# Substitutions in a minibinder against RsfS

The target is ribosomal silencing factor RsfS from Alphaproteobacteria.

Target sequence: MSINTEGRKADTPGQSPVESSQPGHASTEALEELIVAALEDDKAEDIVAIDLSGKSSVTDTMIIASGRSNRHVGAIADHVIRKLKEEGHGSAKVEGLKTCDWVLIDAGDVVVHLFRPEVRDFYDLEKMWSVSPDSLS

Starting binder sequence: MSRRELFKKFEKEILKRLFERGIKGRVGARGILSLVLVQFANFLEELEERGIEYDEEEVIEKFLEAFDERLEAYIEKIKEQQ

A model of the two together, with the target as the first chain:
């Protein structure tokens, strides 16, 4: 049983013991965990992480979460941005902060969508871009 | 075609449309792309779960038709956010 998911120390002796330096692209999982932790700390709702590897040439993981209000969405976004900077990902690109109806944080390998629930539900971005299977049969 | 090639073809067509419609900034295009790719993946999984055979080019065409129809509504909403 691997304990890398619960422990701070690597369980694999072949790993570099000083790999505490800045993570590269191969550490998408660490970046995802960092972002999810920040979202949970700020009480973001309905957090979903979706693996896009093999489906996108530009992004490995998409994270979707909701905030209860424009101010809450903004606070969550600010915290995620700060955490990214602290961990060496300070070049993240951000869009939507003016209104905080839909904020996009592009950290390269990981993209974060933050919505108010009303925006998420009303536009139903999942339904907006979906196609009914019945339309093909 | 392989599943990876199918998604690359779809991704290319979506990105082409986003650029042609003048979506501001690549961050906006990446946001839409990620949502659309998830819906495309879910659609394929639903067809497979229901045992519906599909032609890959027809599925792409169907999704692109729906995407074109919905992109105008999205562009209007983005303009309101500016």
């Amino acid at each position: 049983m691997s304990i890398n998911t619960e422990g701070r120390k690597a369980d694999t002796p072949g790993q570099s013991p000083v790999e505490s330096s800045q993570p590269g692209h191969a550490s998408t999982e660490a970046l995802e965990e960092l972002i999810v932790a920040a979202l949970e700390d700020d009480k973001a709702e309905d957090i979903v992480a979706i693996d896009l590897s093999g489906k996108s040439s530009v992004t490995d993981t998409m994270i979707i979460a909701s905030g209860r209000s424009n101010r809450h969405v903004g606070a969550i976004a600010d915290h995620v941005i700060r955490k990214l900077k602290e961990e060496g990902h300070g070049s993240a690109k951000v869009e939507g902060l003016k209104t905080c109806d839909w904020v996009l944080i592009d950290a390269g390998d990981v993209v974060v969508h933050l919505f108010r629930p009303e925006v998420r539900d009303f536009y139903d971005l999942e339904k907006m871009w979906s196609v009914s299977p019945d339309s093909l049969s | 075609m392989s599943r990876r090639e199918l998604f690359k073809k779809f991704e290319k067509e979506i990105l082409k449309r986003l650029f042609e419609r003048g979506i501001k900034g690549r961050v906006g295009a990446r946001g839409i792309l990620s949502l659309v790719l998830v819906q495309f993946a879910n659609f394929l999984e639903e067809l497979e779960e229901r045992g519906i055979e599909y032609d890959e080019e027809e599925v792409i065409e169907k999704f692109l038709e729906a995407f074109d129809e919905r992109l105008e509504a999205y562009i209007e909403k983005i303009k309101e956010q500016q």

Nothing here is measured: all structures and effects on binding are computed predictions.

## Trial 1: V36T

With V36T, the binder is predicted to hold the target about as tightly as its parent, the starting design. Val36, in the binder's second helix, rests against target Trp129, whereas the similarly sized but more polar threonine finds no steady partner. Other contacts shift, with binder Leu33 reaching target Val58 and binder Leu35 leaving target Trp102. The valine contact appears dispensable, and the parent is unchanged.

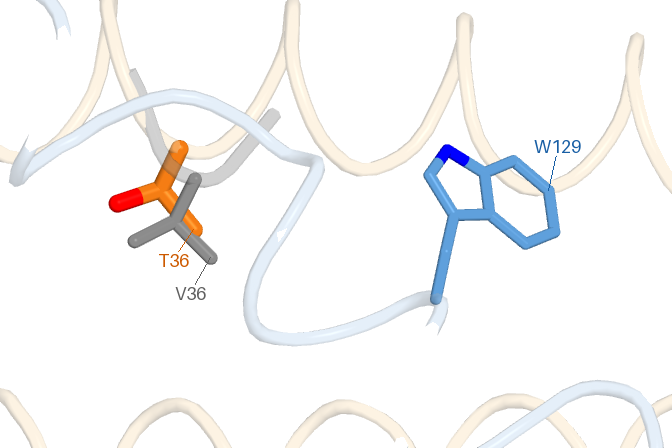
V36T beside target Trp129, with the old side chain in gray, the new one in orange and the target in blue. Dashes in these pictures mark polar contacts in a single prediction; the text counts only contacts that most of the models share.

## Trial 2: E11A and K62D

This variant carries E11A and K62D and is predicted to bind far less well than the parent. Binder Glu11, in the first helix, hydrogen-bonds to target Ser56 and Ser57, while binder Lys62, in the third, lies against target Ser135 and Leu136. Alanine cannot make those side-chain bonds, and aspartate is shorter than lysine and opposite in charge. The variant cannot be placed reliably on the target, and either substitution could be responsible. Neither is kept.

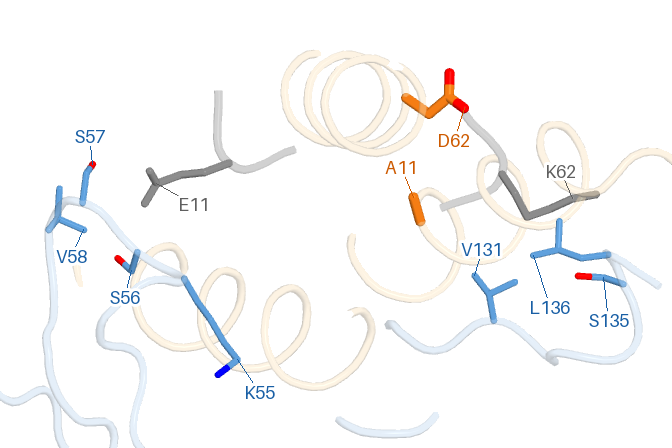
E11A and K62D laid onto the parent's pose, near target Ser56, Ser57, Ser135 and Leu136.

## Trial 3: L35E and F43H

Here L35E and F43H sharply lower predicted binding. Both sit in the binder's second helix, where Leu35 nestles among target Met62, Trp102, His113 and Trp129, and Phe43 meets target Val131, Ser132, Pro133 and Leu136. No dependable arrangement emerges for the variant. Burying a carboxylate in the leucine's largely nonpolar surroundings is a plausible cost, but the more polar histidine may also contribute. Both are dropped.

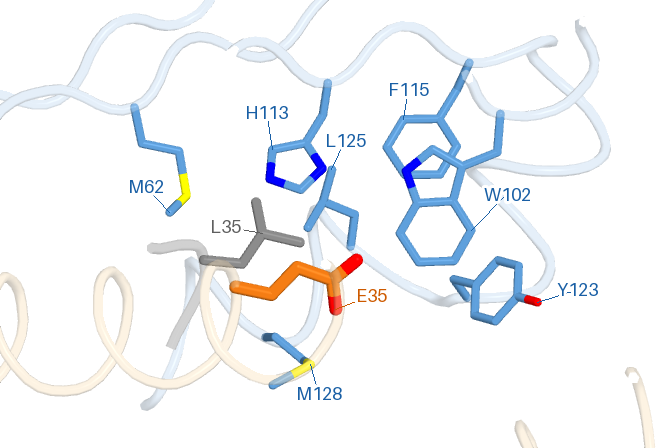
L35E among target residues including Met62, Trp102 and His113.

## Trial 4: R30K

With R30K, the binder is predicted to grip the target more tightly. Arg30, in the binder's second helix, forms a salt bridge with target Asp106 and hydrogen-bonds to target Thr59 and the backbone of Val58 and Gly108. Lysine gives up the Thr59 bond but preserves the salt bridge and backbone bonds. Its compact ammonium group may fit this cluster of oxygen atoms better, though the contacts alone do not explain the gain. The variant becomes the parent.

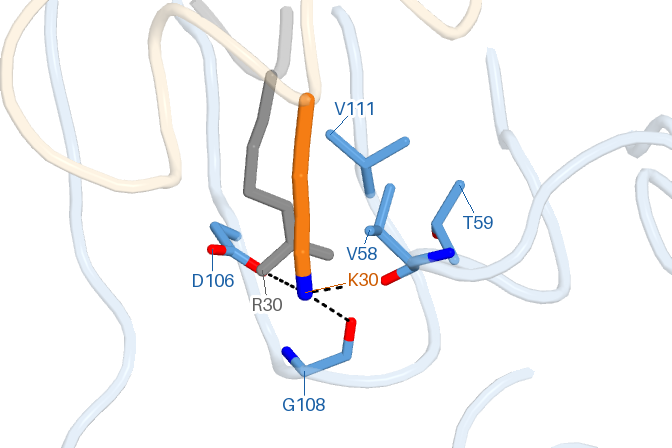
R30K beside target Val58, Thr59, Asp106 and Gly108.

## Trial 5: F7L and K30F

The binder carrying F7L and K30F falls far below the parent in predicted binding. Phe7, in the binder's first helix, leans on target Lys55, and leucine offers a smaller surface. Phenylalanine at binder position 30 can supply neither the charge for target Asp106 nor the hydrogen bonds to the nearby backbone. That seems the likelier cause, but the substitutions come together and the variant's placement is uncertain. Neither goes forward.

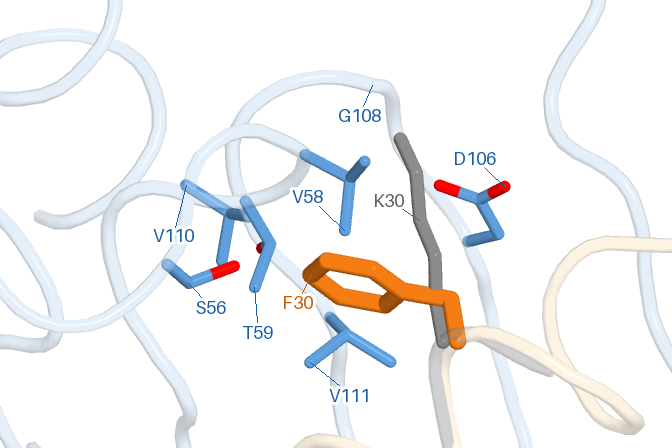
K30F superimposed on the parent's pose, near target Val58, Asp106 and Gly108.

## Trial 6: L47I

Here L47I keeps predicted binding about steady. Leu47, in the binder's second helix, touches target Pro133 and Leu136, and isoleucine reaches the same residues. This nonpolar patch seems indifferent to where the side chain branches. The parent keeps leucine.

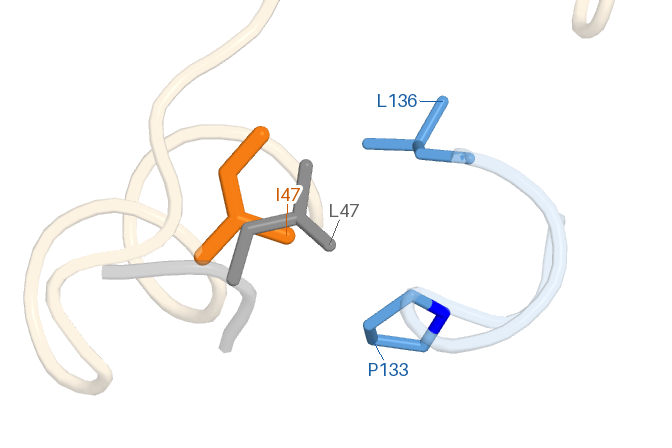
L47I against target Pro133 and Leu136.

## Trial 7: E46R

With E46R, the binder is expected to bind much like the parent. Glu46, in the binder's second helix, sits against target Pro133, and so does arginine. Neither forms a salt bridge with the target, which may be why reversing the charge matters so little. Glutamate stays.

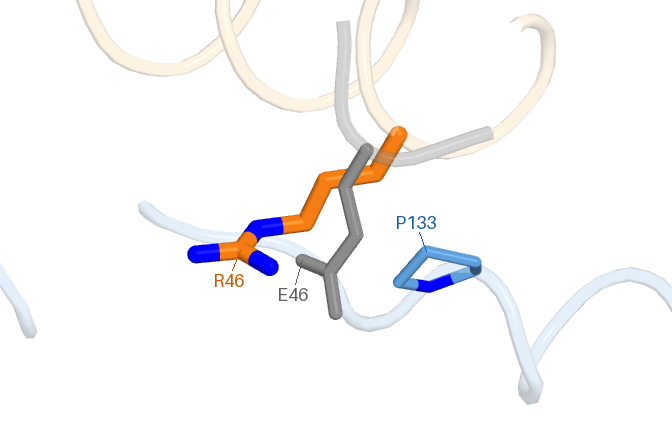
E46R next to target Pro133.

## Trial 8: E11H

This variant carries E11H and is predicted to underperform the parent by a wide margin. Binder Glu11 hydrogen-bonds to the target loop at Ser56 and Ser57, including the Ser57 backbone. With histidine, the complex is too uncertain to read new contacts. The ring probably cannot reproduce the reach and geometry of the carboxylate. This single change also suggests that losing Glu11 could have been enough to explain trial 2, without clearing K62D. The parent stands.

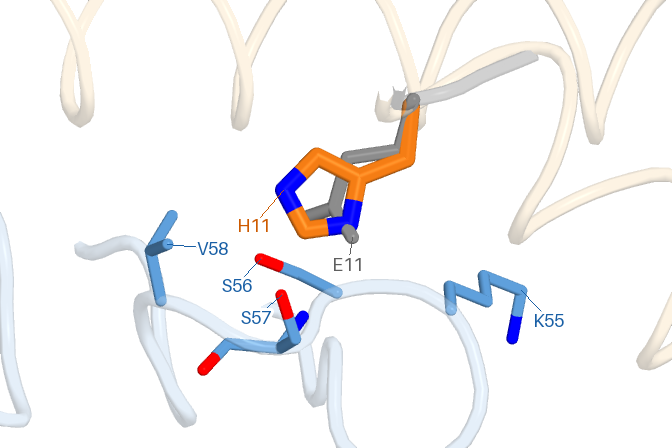
E11H laid onto the parent's pose, beside target Lys55, Ser56, Ser57 and Val58.

## Trial 9: G25T

Here G25T greatly raises predicted binding. Gly25, in the loop before the binder's second helix, has no lasting contact with the target. Threonine lies against target Glu95 and hydrogen-bonds to it, and its branched side chain may also steady the loop.

Farther away, binder Gln39 and Phe67 gain contact with target Met128, while the salt bridge from binder Arg50 to target Asp134 is among the losses. The new bond is therefore a likely contributor within a wider adjustment. G25T joins R30K in the parent.

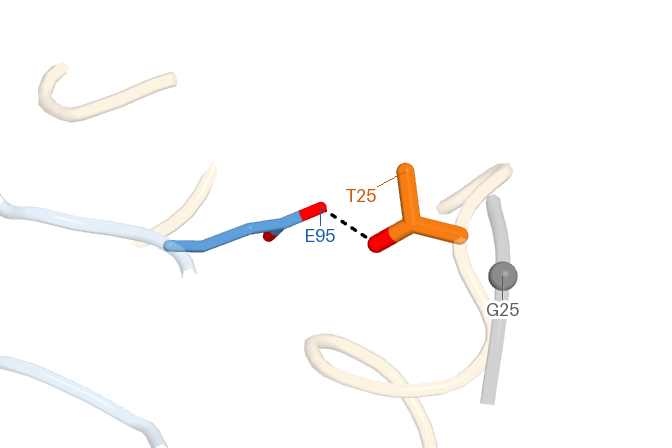
G25T beside target Glu95.

## Trial 10: F67E and Q81M

With F67E and Q81M, both in its third helix, the binder is predicted to bind more tightly. Binder Phe67 touches target Met128, whereas glutamate lies along target Trp129 and Ser130 and hydrogen-bonds to the backbone of Ser130 and Val131. A carboxylate suits a loop with free backbone NH groups.

Binder Gln81 touches target Gly96 and bonds to the backbone of target Trp102. Methionine trades that bond for broader packing across target Glu95, Gly96 and Trp102. The gain cannot be assigned to either substitution alone, and both enter the parent.

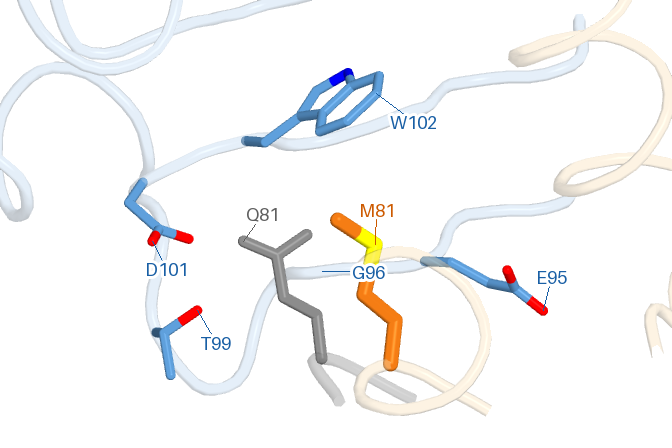
Q81M near target Glu95, Gly96 and Trp102.

## Trial 11: A66M

The binder carrying A66M roughly matches the parent in computed binding. Ala66, in the binder's third helix, already touches target Val131, and the longer methionine finds no further partner. Elsewhere, binder Leu35 gains target Leu125, while binder Glu67 loses its bond to the backbone of target Ser130. Such shifts may offset one another. Alanine is retained.

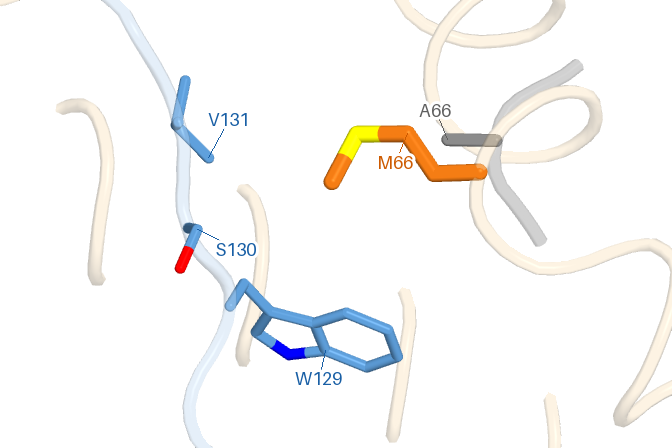
A66M beside target Trp129, Ser130 and Val131.

## Trial 12: F7Y

Here F7Y leaves predicted binding essentially level. Either aromatic ring at binder position 7 rests on target Lys55, and the added hydroxyl makes no hydrogen bond to the target. The ring is presumably what this contact uses. The substitution is not adopted.

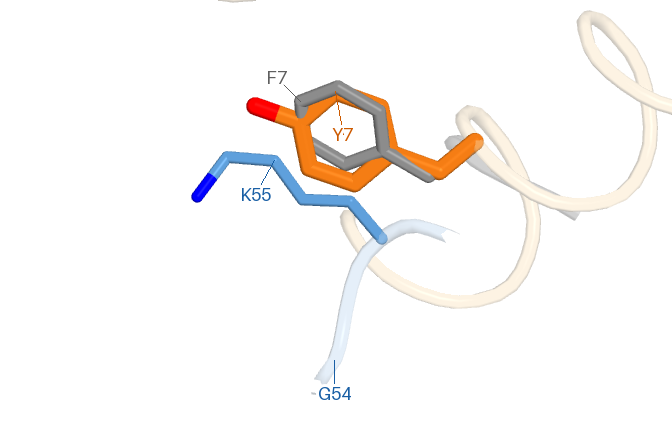
F7Y beside target Gly54 and Lys55.

## Trial 13: F43A

With F43A, modelled binding stays close to that of the parent. Binder Phe43 now spans target Trp129, Val131, Pro133 and Leu136, of which alanine retains only Trp129. Binder Asn42 and Glu46 also lose touch with that tryptophan, and the contacts do not explain why these losses cost so little. The result points toward L35E as the main problem in trial 3, although histidine differs from alanine and the parent has since changed. Phe43 stays.

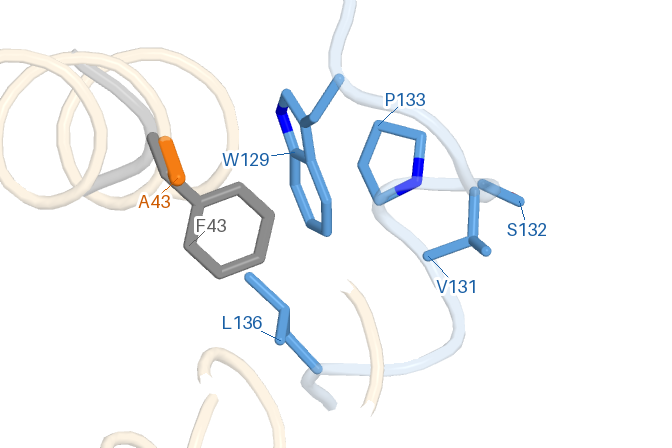
F43A near target Trp129, Val131, Pro133 and Leu136.

## Trial 14: R70Q

This variant carries R70Q and is predicted to bind on a par with the parent. Arg70, in the binder's third helix, contacts target Leu125 and hydrogen-bonds to the backbone of target Met128. Glutamine simply rests against Met128, while binder Gln82 gains a hydrogen bond to target Glu95. A positive charge appears unnecessary at position 70, but the parent is left as it is.

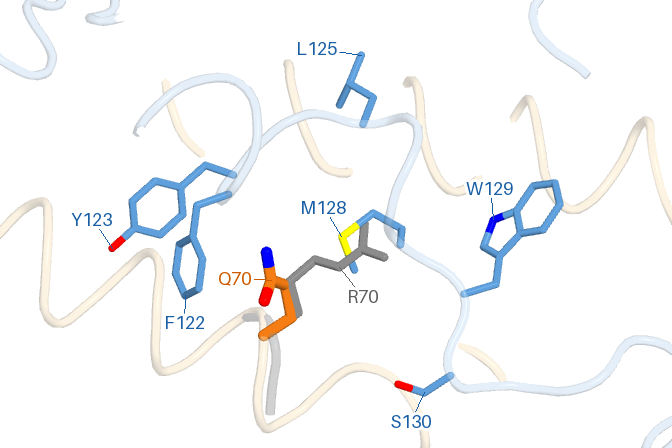
R70Q among target residues including Leu125 and Met128.

## Trial 15: R26E

Here R26E has little effect on predicted binding. Arg26, at the start of the binder's second helix, forms a salt bridge with target Asp106, and glutamate instead puts a like charge close by. The contacts would suggest a penalty, yet none is evident. Solvent may screen the repulsion, and binder Lys30 still pairs with that aspartate. Arginine remains.

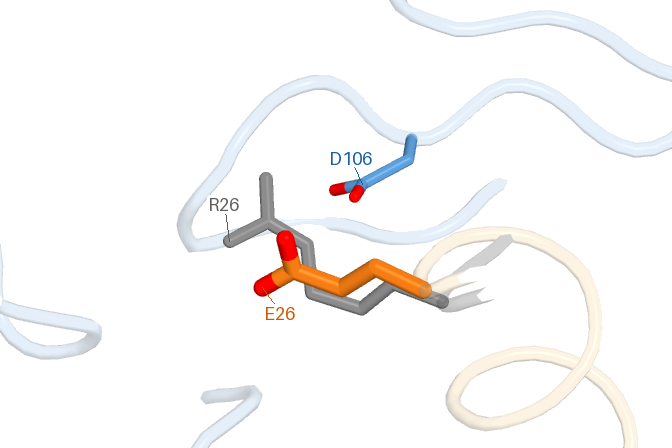
R26E beside target Asp106.

## Trial 16: F7Y and A66M

With F7Y and A66M together, the binder is expected to hold the target much as the parent does. Binder Tyr7 meets target Lys55 and binder Met66 meets target Val131, as the residues they replace do. Binder Leu37 gains contact with target Lys55, while binder Phe43, Glu46 and Glu67 lose target Trp129. Each substitution is neutral alone and pairing them reveals no benefit, so neither is kept.

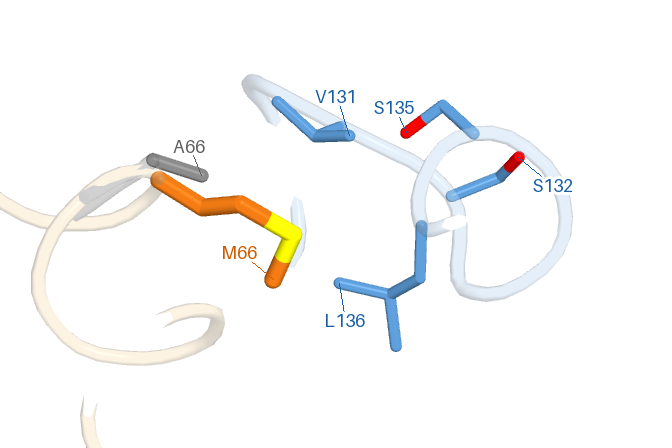
A66M near target Val131, Ser132, Ser135 and Leu136.

## Trial 17: Y74L

The binder carrying Y74L is about equal to the parent in predicted binding. Tyr74, in the binder's third helix, lies against target Trp102 and Tyr123 and hydrogen-bonds to the latter's backbone. Leucine loses the bond but keeps both aromatic neighbours, suggesting that nonpolar contact is sufficient here. The parent keeps tyrosine.

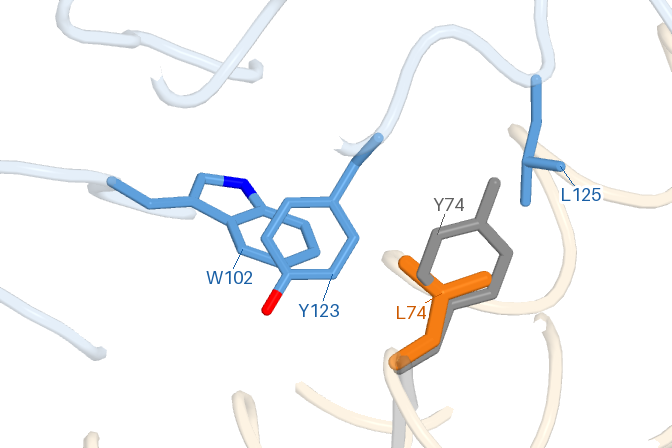
Y74L beside target Trp102, Tyr123 and Leu125.

## The resulting design

The best design is the parent established in trial 10, carrying G25T, R30K, F67E and Q81M. It is predicted to bind far better than the starting design, and its interface is modelled with confidence.

Final binder sequence: MSRRELFKKFEKEILKRLFERGIKTRVGAKGILSLVLVQFANFLEELEERGIEYDEEEVIEKFLEAEDERLEAYIEKIKEMQ

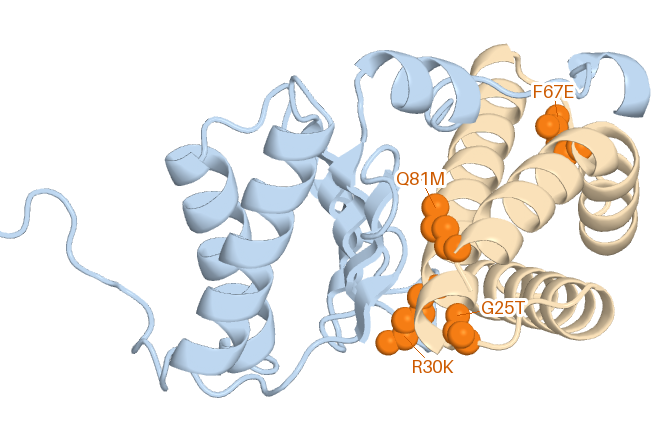
The whole final complex, with the target in pale blue, the binder in pale orange and the side chains of G25T, R30K, F67E and Q81M as orange spheres.

## What RsfS wants from a binder

The predictions favor well-placed polar groups at binder positions 11, 25 and 30, each supported by a single substitution. Glutamate at 11 engages target Ser56 and Ser57, threonine at 25 bonds to target Glu95, and lysine at 30 serves target Asp106 and the backbone of Val58 and Gly108. They also favor, as a pair, glutamate at 67 facing the backbone of target Ser130 and Val131 and methionine at 81 against target Glu95, Gly96 and Trp102. Binder position 35 probably needs a nonpolar side chain such as leucine among target Met62, Trp102 and His113, though it is never changed alone.

Predicted binding tolerates the single substitutions tried at binder positions 7, 26, 36, 43, 46, 47, 66, 70 and 74, so a salt bridge or a broad contact in a model need not be essential. The clearest thing to avoid is losing the carboxylate at binder position 11. On the less direct evidence of paired substitutions, the predictions also disfavor an aromatic ring in place of the positive charge at 30 and an acidic side chain at 35.